# A nanobody against a Thermofilum Roadblock/LAMTOR2 protein

The nanobody covers a surface made of an exposed strand near the target's N-terminus, a neighbouring helix and nearby loops, where many glutamates surround a hydrophobic patch. The target is a Roadblock/LAMTOR2 domain-containing protein from Thermofilum.

Target sequence: MSAPEIVEEFVVDADSLREKLMKMGVNSIVIAKNDEIKYKYPRDFNAEELVYKVKTLLYLLGQENQSFFVKPSNEVIFVFRADDALVIFAGDLDEKFEEEYSFVARLFLSEIA

Starting nanobody: QLQLVESGGGLVQAGGSLRLSCTASGSVTWMGWFRQGPGKEREFVAVILWKSGSRYYVDSVKGRFTISRDNAKNTLYLQMNSLKSEDTAVYYCAAQSRANLNSDYWGKGTRVTVSS

The two are predicted to dock like this:
Amino acid sequence: MSAPEIVEEFVVDADSLREKLMKMGVNSIVIAKNDEIKYKYPRDFNAEELVYKVKTLLYLLGQENQSFFVKPSNEVIFVFRADDALVIFAGDLDEKFEEEYSFVARLFLSEIA
Amino acid sequence: QLQLVESGGGLVQAGGSLRLSCTASGSVTWMGWFRQGPGKEREFVAVILWKSGSRYYVDSVKGRFTISRDNAKNTLYLQMNSLKSEDTAVYYCAAQSRANLNSDYWGKGTRVTVSS
């Protein structure tokens, strides 16, 4: 018998997805497509710097995975990418939520793009 | 490479029930159901995250639909109860392959029609 499963209700819109991510340790969110910032949180956040950092790491490391974590400092960064888009979560992320971050990133990108 | 085969769609009266099935040909990180109604965009319905077993539902189906799985058969189910006319759609099974994390895979879809 596997461990009890968690049942959660999704409200699929940007505000609700952001709130779910914040409860999971995410402090900053950036969605970029075609080199344009399509969404960022907090509003005053320097999203361009974070995107530049992630793109530089992707280039240097040759990372090919659709999603992955990066720990350049005390903050943990989760990256999800698809074709011409990047979704980046940064904060006090817990790697045990990898599946949840990945699926929520997918929904969030669908809502914004 | 991952193949998803759906079954279980059909015509049912409002208030009735249907059970959809989807069998995957390989290991997945998640499997779920999406649907596309007439003249509408495809929308998320329900998902199971395979490692954790966590289940998520869109608000409009919570309490009426139950997603479940049989790990031995690599099969996903959607029990749809208390069906409404707005549930009429083509239901697609979708998954991400554990062997190929770069792409989502989709079944051909199974039609569900709810008559009043």
């Amino acid at each position: 018998m596997s461990a009890p499963e968690i049942v959660e209700e999704f409200v699929v819109d940007a505000d609700s997805l952001r709130e779910k991510l914040m409860k999971m340790g995410v402090n900053s969110i950036v969605i970029a497509k075609n080199d344009e910032i399509k969404y960022k949180y907090p509003r005053d956040f320097n999203a361009e710097e974070l995107v530049y950092k992630v793109k530089t790491l992707l280039y240097l490391l040759g990372q090919e995975n659709q999603s992955f974590f990066v720990k350049p400092s005390n903050e943990v960064i989760f990256v999800f990418r698809a074709d011409d888009a990047l979704v980046i979560f940064a904060g006090d992320l817990d790697e045990k939520f990898e599946e949840e971050y990945s699926f929520v990133a997918r929904l969030f990108l669908s809502e914004i793009a | 490479q991952l193949q998803l085969v759906e079954s279980g769609g059909g015509l049912v009266q409002a208030g009735g029930s249907l059970r959809l099935s989807c069998t995957a040909s390989g290991s997945v990180t998640w499997m779920g159901w999406f649907r596309q109604g007439p003249g509408k965009e495809r929308e998320f319905v329900a998902v199971i995250l395979w490692k954790s077993g966590s289940r998520y539902y869109v608000d409009s189906v919570k309490g009426r639909f139950t997603i479940s799985r049989d790990n031995a058969k690599n099969t996903l189910y959607l029990q749809m109860n208390s069906l409404k006319s707005e549930d009429t759609a083509v239901y697609y099974c979708a998954a991400q392959s554990r062997a190929n994390l770069n792409s989502d895979y989709w079944g051909k879809g199974t039609r569900v029609t709810v008559s009043s």

Residues are numbered sequentially along each chain, without an antibody scheme. At the start, binder Arg55, Tyr57 and Asp59 pair their backbone with the target strand from Ile6 to Phe10. Binder Trp30, Phe44, Val47 and Leu49 gather around Phe103 on the target helix. Every structure here is computed, as is every gain, loss or lack of effect; nothing is measured.

## Round 1: Positions 54 and 56

Changing serine 54 to tyrosine and tyrosine 56 to asparagine reduces predicted binding relative to the baseline, the best design so far. Both original residues, in the binder's CDR2 region, hydrogen-bond to target Glu100, and Tyr56 also lies against target Glu8 and Phe10. The variant cannot be placed reliably, and this round does not separate the two changes.

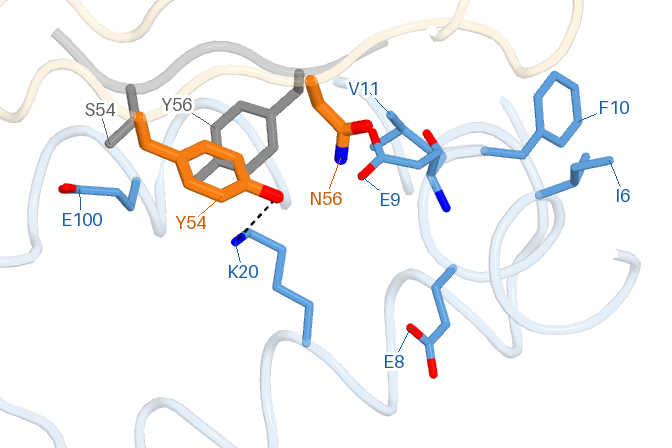
Serine 54 to tyrosine and tyrosine 56 to asparagine, with old side chains gray, new ones orange, and target residues including Glu8, Phe10 and Glu100 blue. The close-ups each come from a single predicted structure, whose polar contacts are dashed; the discussion ignores those that don't recur across predictions.

## Round 2: Position 51

Lysine 51 to glycine is predicted to be harmless, and the baseline stays. The lysine rests against target Glu99 and bonds to it through the backbone. The side chain may therefore be dispensable, although the glycine variant's position is uncertain.

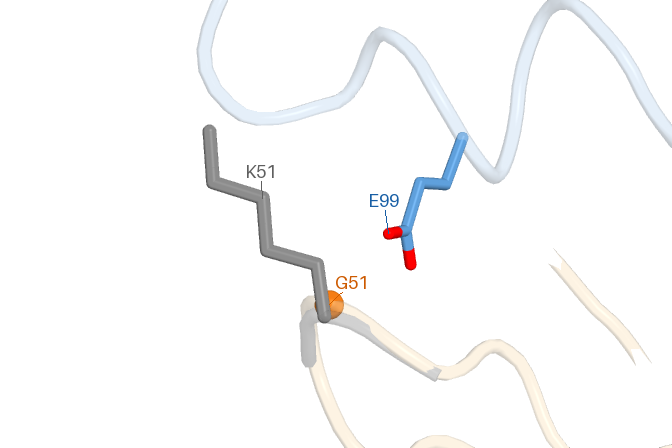
Lysine 51 to glycine beside target Glu99, with the variant overlaid on the baseline pose.

## Round 3: Position 52

With serine 52 to tyrosine, predicted binding is essentially unchanged, so serine stays. It makes a backbone hydrogen bond to target Glu99. Tyrosine could in principle do the same, but the model is too uncertain to show this.

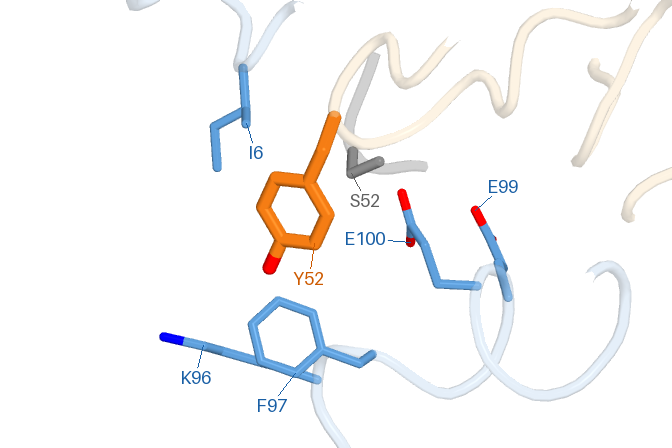
Serine 52 to tyrosine near target Phe97, Glu99 and Glu100.

## Round 4: Position 55

Arginine 55 to threonine gives a predicted loss. The arginine forms a salt bridge with target Glu5, lies along Val7 and pairs its backbone with Ile6 and Glu8. Threonine has neither its reach nor its charge, a plausible cause, though the new contacts are unresolved.

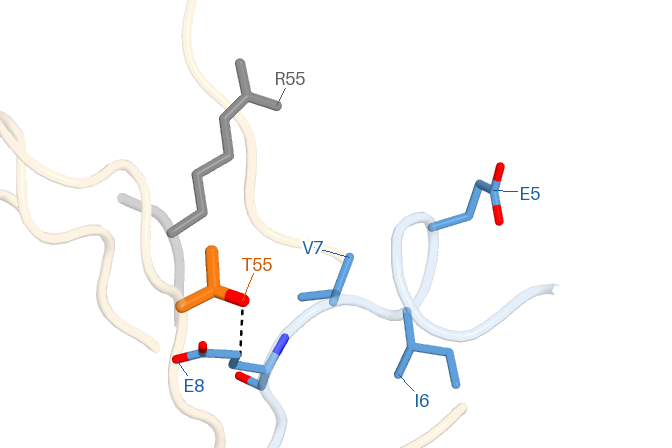
Arginine 55 to threonine alongside target Glu5, Ile6, Val7 and Glu8.

## Round 5: Position 56

The modelled interface deteriorates on changing tyrosine 56 to valine. Tyrosine spans target Glu8 and Phe10 on the strand and Glu100 on the helix. No dependable structure emerges for the variant, but a short, branched side chain probably cannot bridge that distance.

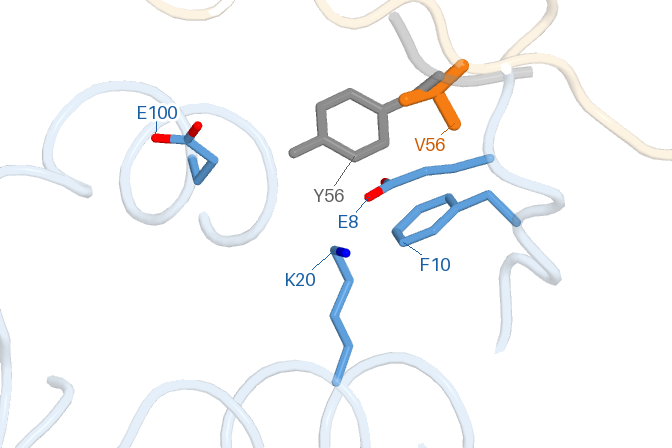
Tyrosine 56 to valine among target Glu8, Phe10, Lys20 and Glu100.

## Round 6: Position 104

Aspartate 104 to lysine, in CDR3, is predicted to be harmful. The aspartate forms a salt bridge with Arg106 on the target helix. Reversing its charge likely turns attraction into repulsion, although where the lysine settles is unclear.

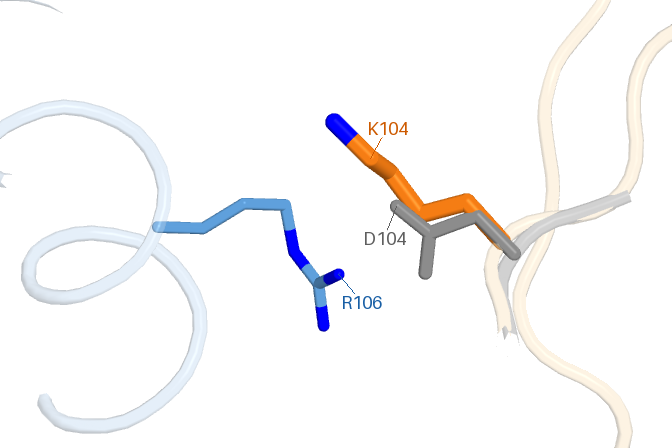
Aspartate 104 to lysine by target Arg106, with the variant superimposed on the baseline pose.

## Round 7: Position 53

Glycine 53 to glutamate leaves predicted affinity about the same and is not adopted. The glycine only grazes target Glu5 and Ile6. This peripheral position may have room for a side chain, but the variant yields no trustworthy contacts.

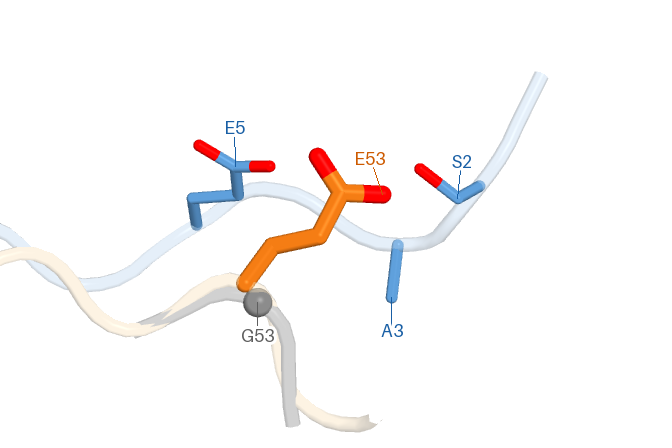
Glycine 53 to glutamate, overlaid on the baseline pose, near target Ser2, Ala3 and Glu5.

## Round 8: Position 55

Predicted affinity is lower with arginine 55 to leucine. Leucine might still cover target Val7, but it cannot replace the salt bridge to Glu5, and its placement is uncertain. Together with the threonine result, this suggests that arginine's charge or length matters.

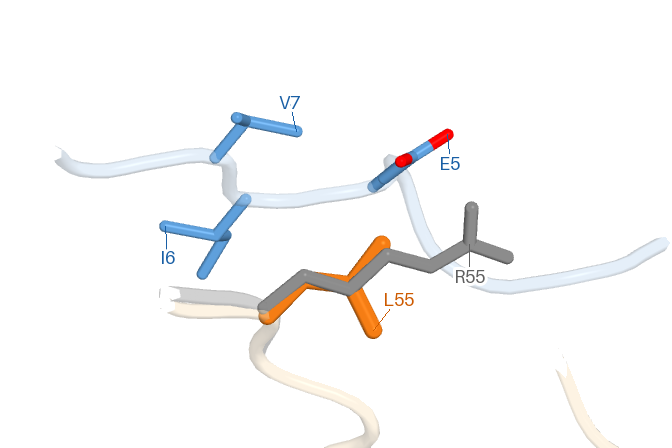
Arginine 55 to leucine next to target Glu5, Ile6 and Val7.

## Round 9: Position 56

Tyrosine 56 to methionine brings a large predicted gain and becomes the baseline. Methionine gives up tyrosine's contact with target Glu8 and its hydrogen bond to Glu100, but still packs against Phe10 and Glu100 and now reaches Lys20. Elsewhere, binder Gln96 gains a hydrogen bond to target Arg106. A long, flexible, nonpolar side chain seems to fit between strand and helices better than a rigid ring or a short valine.

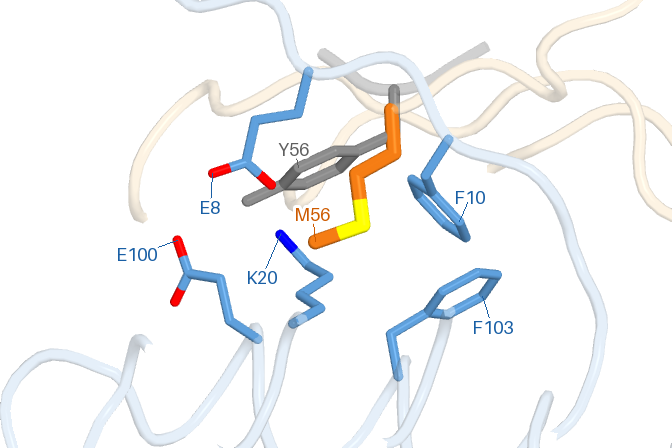
Tyrosine 56 to methionine among target Glu8, Phe10, Lys20 and Glu100.

## Round 10: Position 101

The modelled interface improves with leucine 101 to arginine, which is carried forward. Leucine hardly meets target Gln66, whereas arginine pairs backbone to backbone with that loop residue and forms a salt bridge with target Glu98. Anchoring CDR3 this way apparently outweighs some losses elsewhere.

Binder Trp50 takes over from Ser52 in making a backbone hydrogen bond to target Glu99. The bonds from binder Ser54 to target Glu100 and from binder Gln96 to target Arg106 disappear.

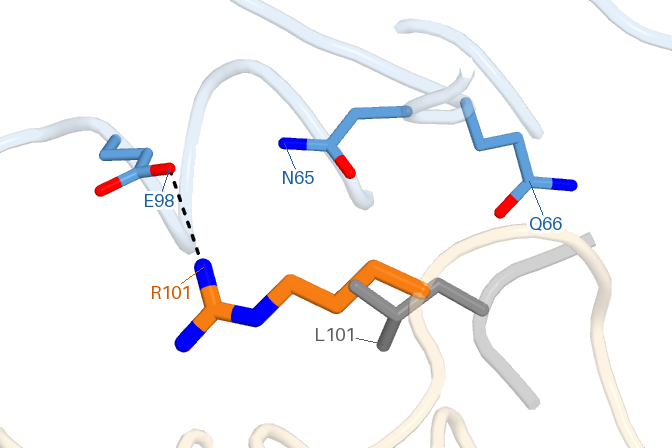
Leucine 101 to arginine near target Asn65, Gln66 and Glu98.

## Round 11: Positions 49 and 53

Together, leucine 49 to isoleucine and glycine 53 to arginine improve predicted binding, and both join the baseline. Isoleucine touches target Glu99, Glu100 and Phe103, just as leucine does. Arginine turns a glancing contact with target Glu5 into a salt bridge, while binder Trp50 loses its bond to target Glu99. The new charge pair is a plausible explanation, but neither change is tested alone.

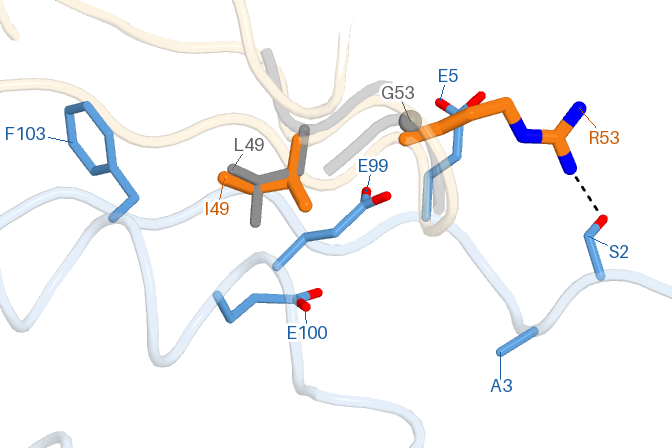
Leucine 49 to isoleucine and glycine 53 to arginine, with target Glu5, Glu99, Glu100 and Phe103.

## Round 12: Position 54

Serine 54 to tyrosine, now on its own, lowers predicted affinity. In the current baseline, serine again hydrogen-bonds to target Glu100. Tyrosine trades that bond for packing against target Ile6, Glu8 and Glu100. Binder Met56 loses contact with target Lys20 and Glu100, and binder Lys51 loses its backbone bond to target Glu99, suggesting that the ring crowds its neighbours.

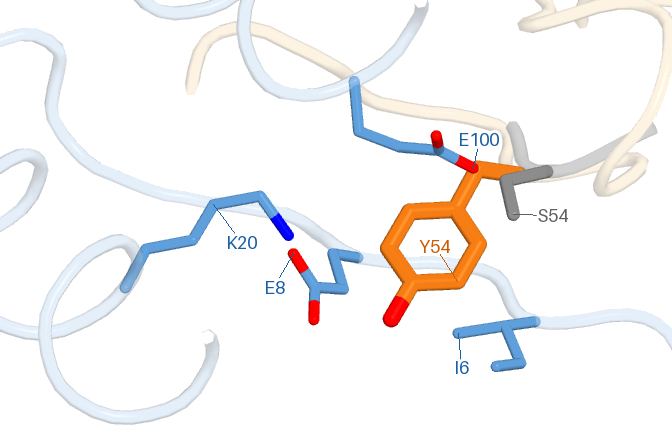
Serine 54 to tyrosine among target Ile6, Glu8, Lys20 and Glu100.

## Round 13: Position 56

Returning methionine 56 to tyrosine produces a predicted loss. The ring touches target Glu8, Phe10 and Lys20 and hydrogen-bonds to Lys20, but lacks methionine's packing against Glu100. Binder Gln96 also switches its hydrogen bond from target Gln66 to Ser102. Fit appears to matter more at position 56 than an added polar bond.

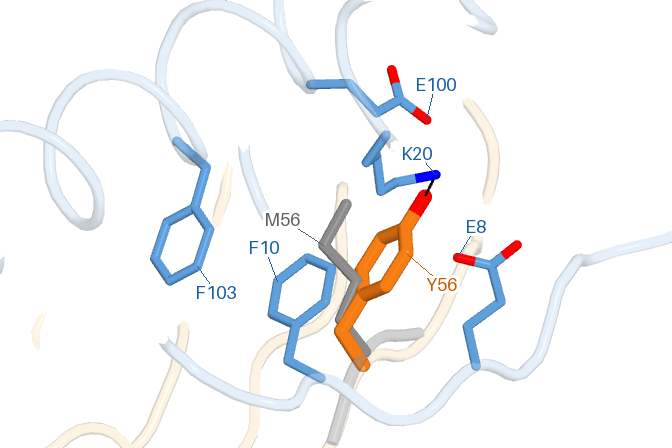
Methionine 56 to tyrosine with target Glu8, Phe10, Lys20 and Glu100.

## Round 14: Positions 53 and 56

With arginine 53 to asparagine and methionine 56 to histidine, the modelled interface deteriorates sharply. Asparagine loses the salt bridge and only brushes target Glu5 and Ile6. Histidine contacts target Glu8 and Phe10 but misses Lys20 and Glu100, and binder Arg55 comes away from target Val7. Either change, or both, could be responsible.

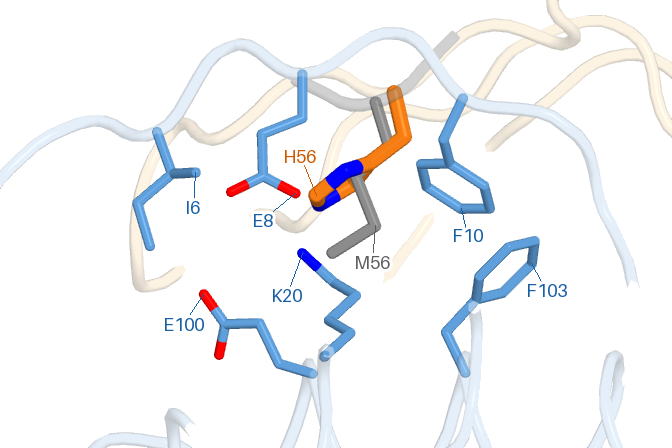
Methionine 56 to histidine near target Glu8, Phe10, Lys20 and Glu100.

## Round 15: Position 98

Predicted binding is reduced by arginine 98 to lysine. Arginine forms a salt bridge with target Glu99, while lysine, despite its equal charge, finds no lasting partner. Arginine's longer reach and broader charged group may be needed.

Binder Arg101 picks up target Glu99 but loses its backbone pairing with Gln66, whose backbone binder Asn102 now bonds. Binder Phe44 also parts from target Phe10.

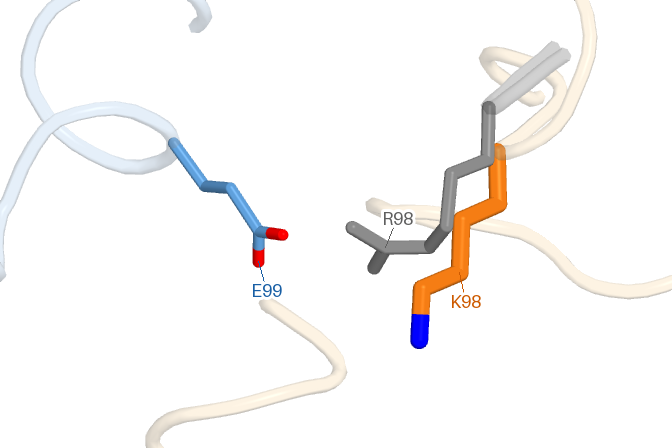
Arginine 98 to lysine beside target Glu99.

## Round 16: Position 101

Arginine 101 to tyrosine makes little difference to predicted affinity, so arginine stays. Tyrosine exchanges the salt bridge with target Glu98 for packing and a hydrogen bond with Glu64, and binder Gln96 shifts from target Gln66 to Ser102. Unlike leucine, both arginine and tyrosine pair with the Gln66 backbone and add a polar contact, which may explain the tie.

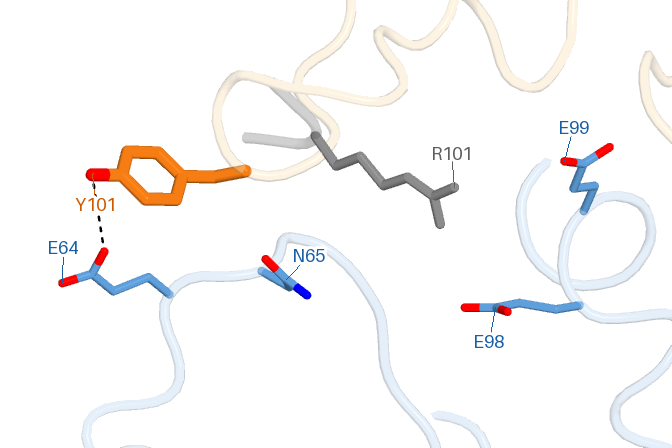
Arginine 101 to tyrosine near target Glu64, Asn65 and Glu98.

## Round 17: Position 51

Lysine 51 to arginine leaves predicted binding roughly unchanged and is not kept. Arginine retains the backbone bond to target Glu99 and adds packing and a salt bridge there, while binder Met56 loses contact with target Glu100. These effects may cancel or, as the glycine result suggests, this side chain may matter little.

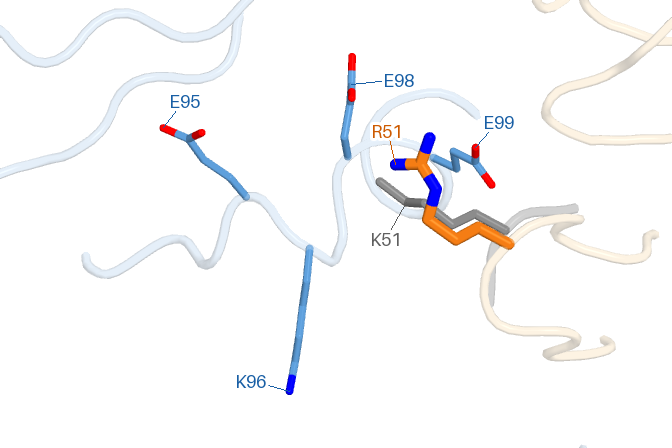
Lysine 51 to arginine near target Glu95, Lys96, Glu98 and Glu99.

## Round 18: Position 96

Glutamine 96 to glutamate is predicted to be helpful and is adopted. Nearly identical in shape, glutamate keeps the hydrogen bond to target Gln66 and adds a salt bridge with Arg106. Binder Asp104 gains a hydrogen bond to target Gln66, while binder Phe44 loses contact with target Phe10. The benefit probably comes from placing a second acid beside a basic residue on this largely acidic surface.

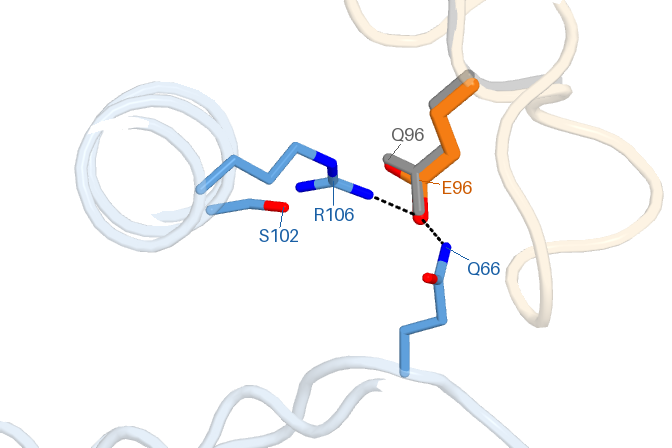
Glutamine 96 to glutamate with target Gln66, Ser102 and Arg106.

## The resulting design

The best design is the one from round 18, with a confidently modelled interface and predicted binding far better than at the start. It carries leucine 49 to isoleucine, glycine 53 to arginine, tyrosine 56 to methionine, glutamine 96 to glutamate and leucine 101 to arginine.

Final nanobody: QLQLVESGGGLVQAGGSLRLSCTASGSVTWMGWFRQGPGKEREFVAVIIWKSRSRMYVDSVKGRFTISRDNAKNTLYLQMNSLKSEDTAVYYCAAESRANRNSDYWGKGTRVTVSS

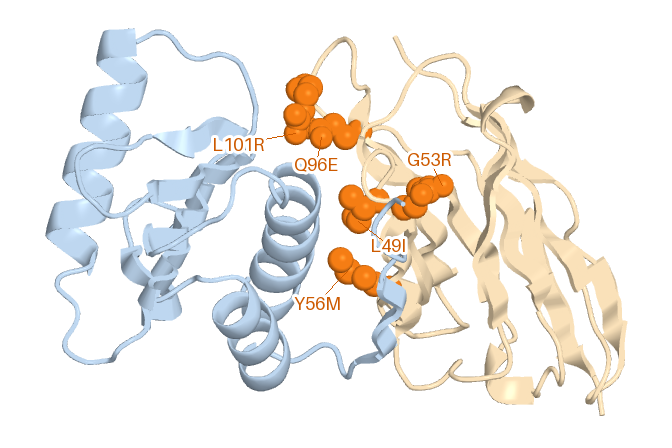
The whole final complex, with the target pale blue, the binder pale orange and side chains that differ from the start as orange spheres.

## What this target wants from a binder

The predictions favor a binder that pairs with the target's exposed strand, through binder positions 55, 57 and 59, and surrounds target Phe103 with hydrophobic side chains, here binder Trp30, Phe34, Phe44, Val47 and Ile49. Most of these positions are never varied, so their roles rest on the modelled structure. The clearest preference is for flexible, nonpolar methionine at binder position 56, which ends up against target Phe10, Lys20, Glu100 and Val104, with a small serine nearby at position 54.

Around that core, the predictions favor charges matched to their local partners. Binder Arg55 and Arg98 meet target Glu5 and Glu99 respectively, and binder Glu96 and Asp104 both engage target Arg106 and Gln66. Binder Arg53 fits this pattern, though its own contribution is not isolated. Position 101 does about equally well with arginine or tyrosine, each paired with the target Gln66 backbone, and positions 51 and 52 tolerate the substitutions tried.

The predictions argue against valine or tyrosine at binder position 56, a bulky ring at 54, shorter uncharged residues at 55, and lysine at either 98 or 104.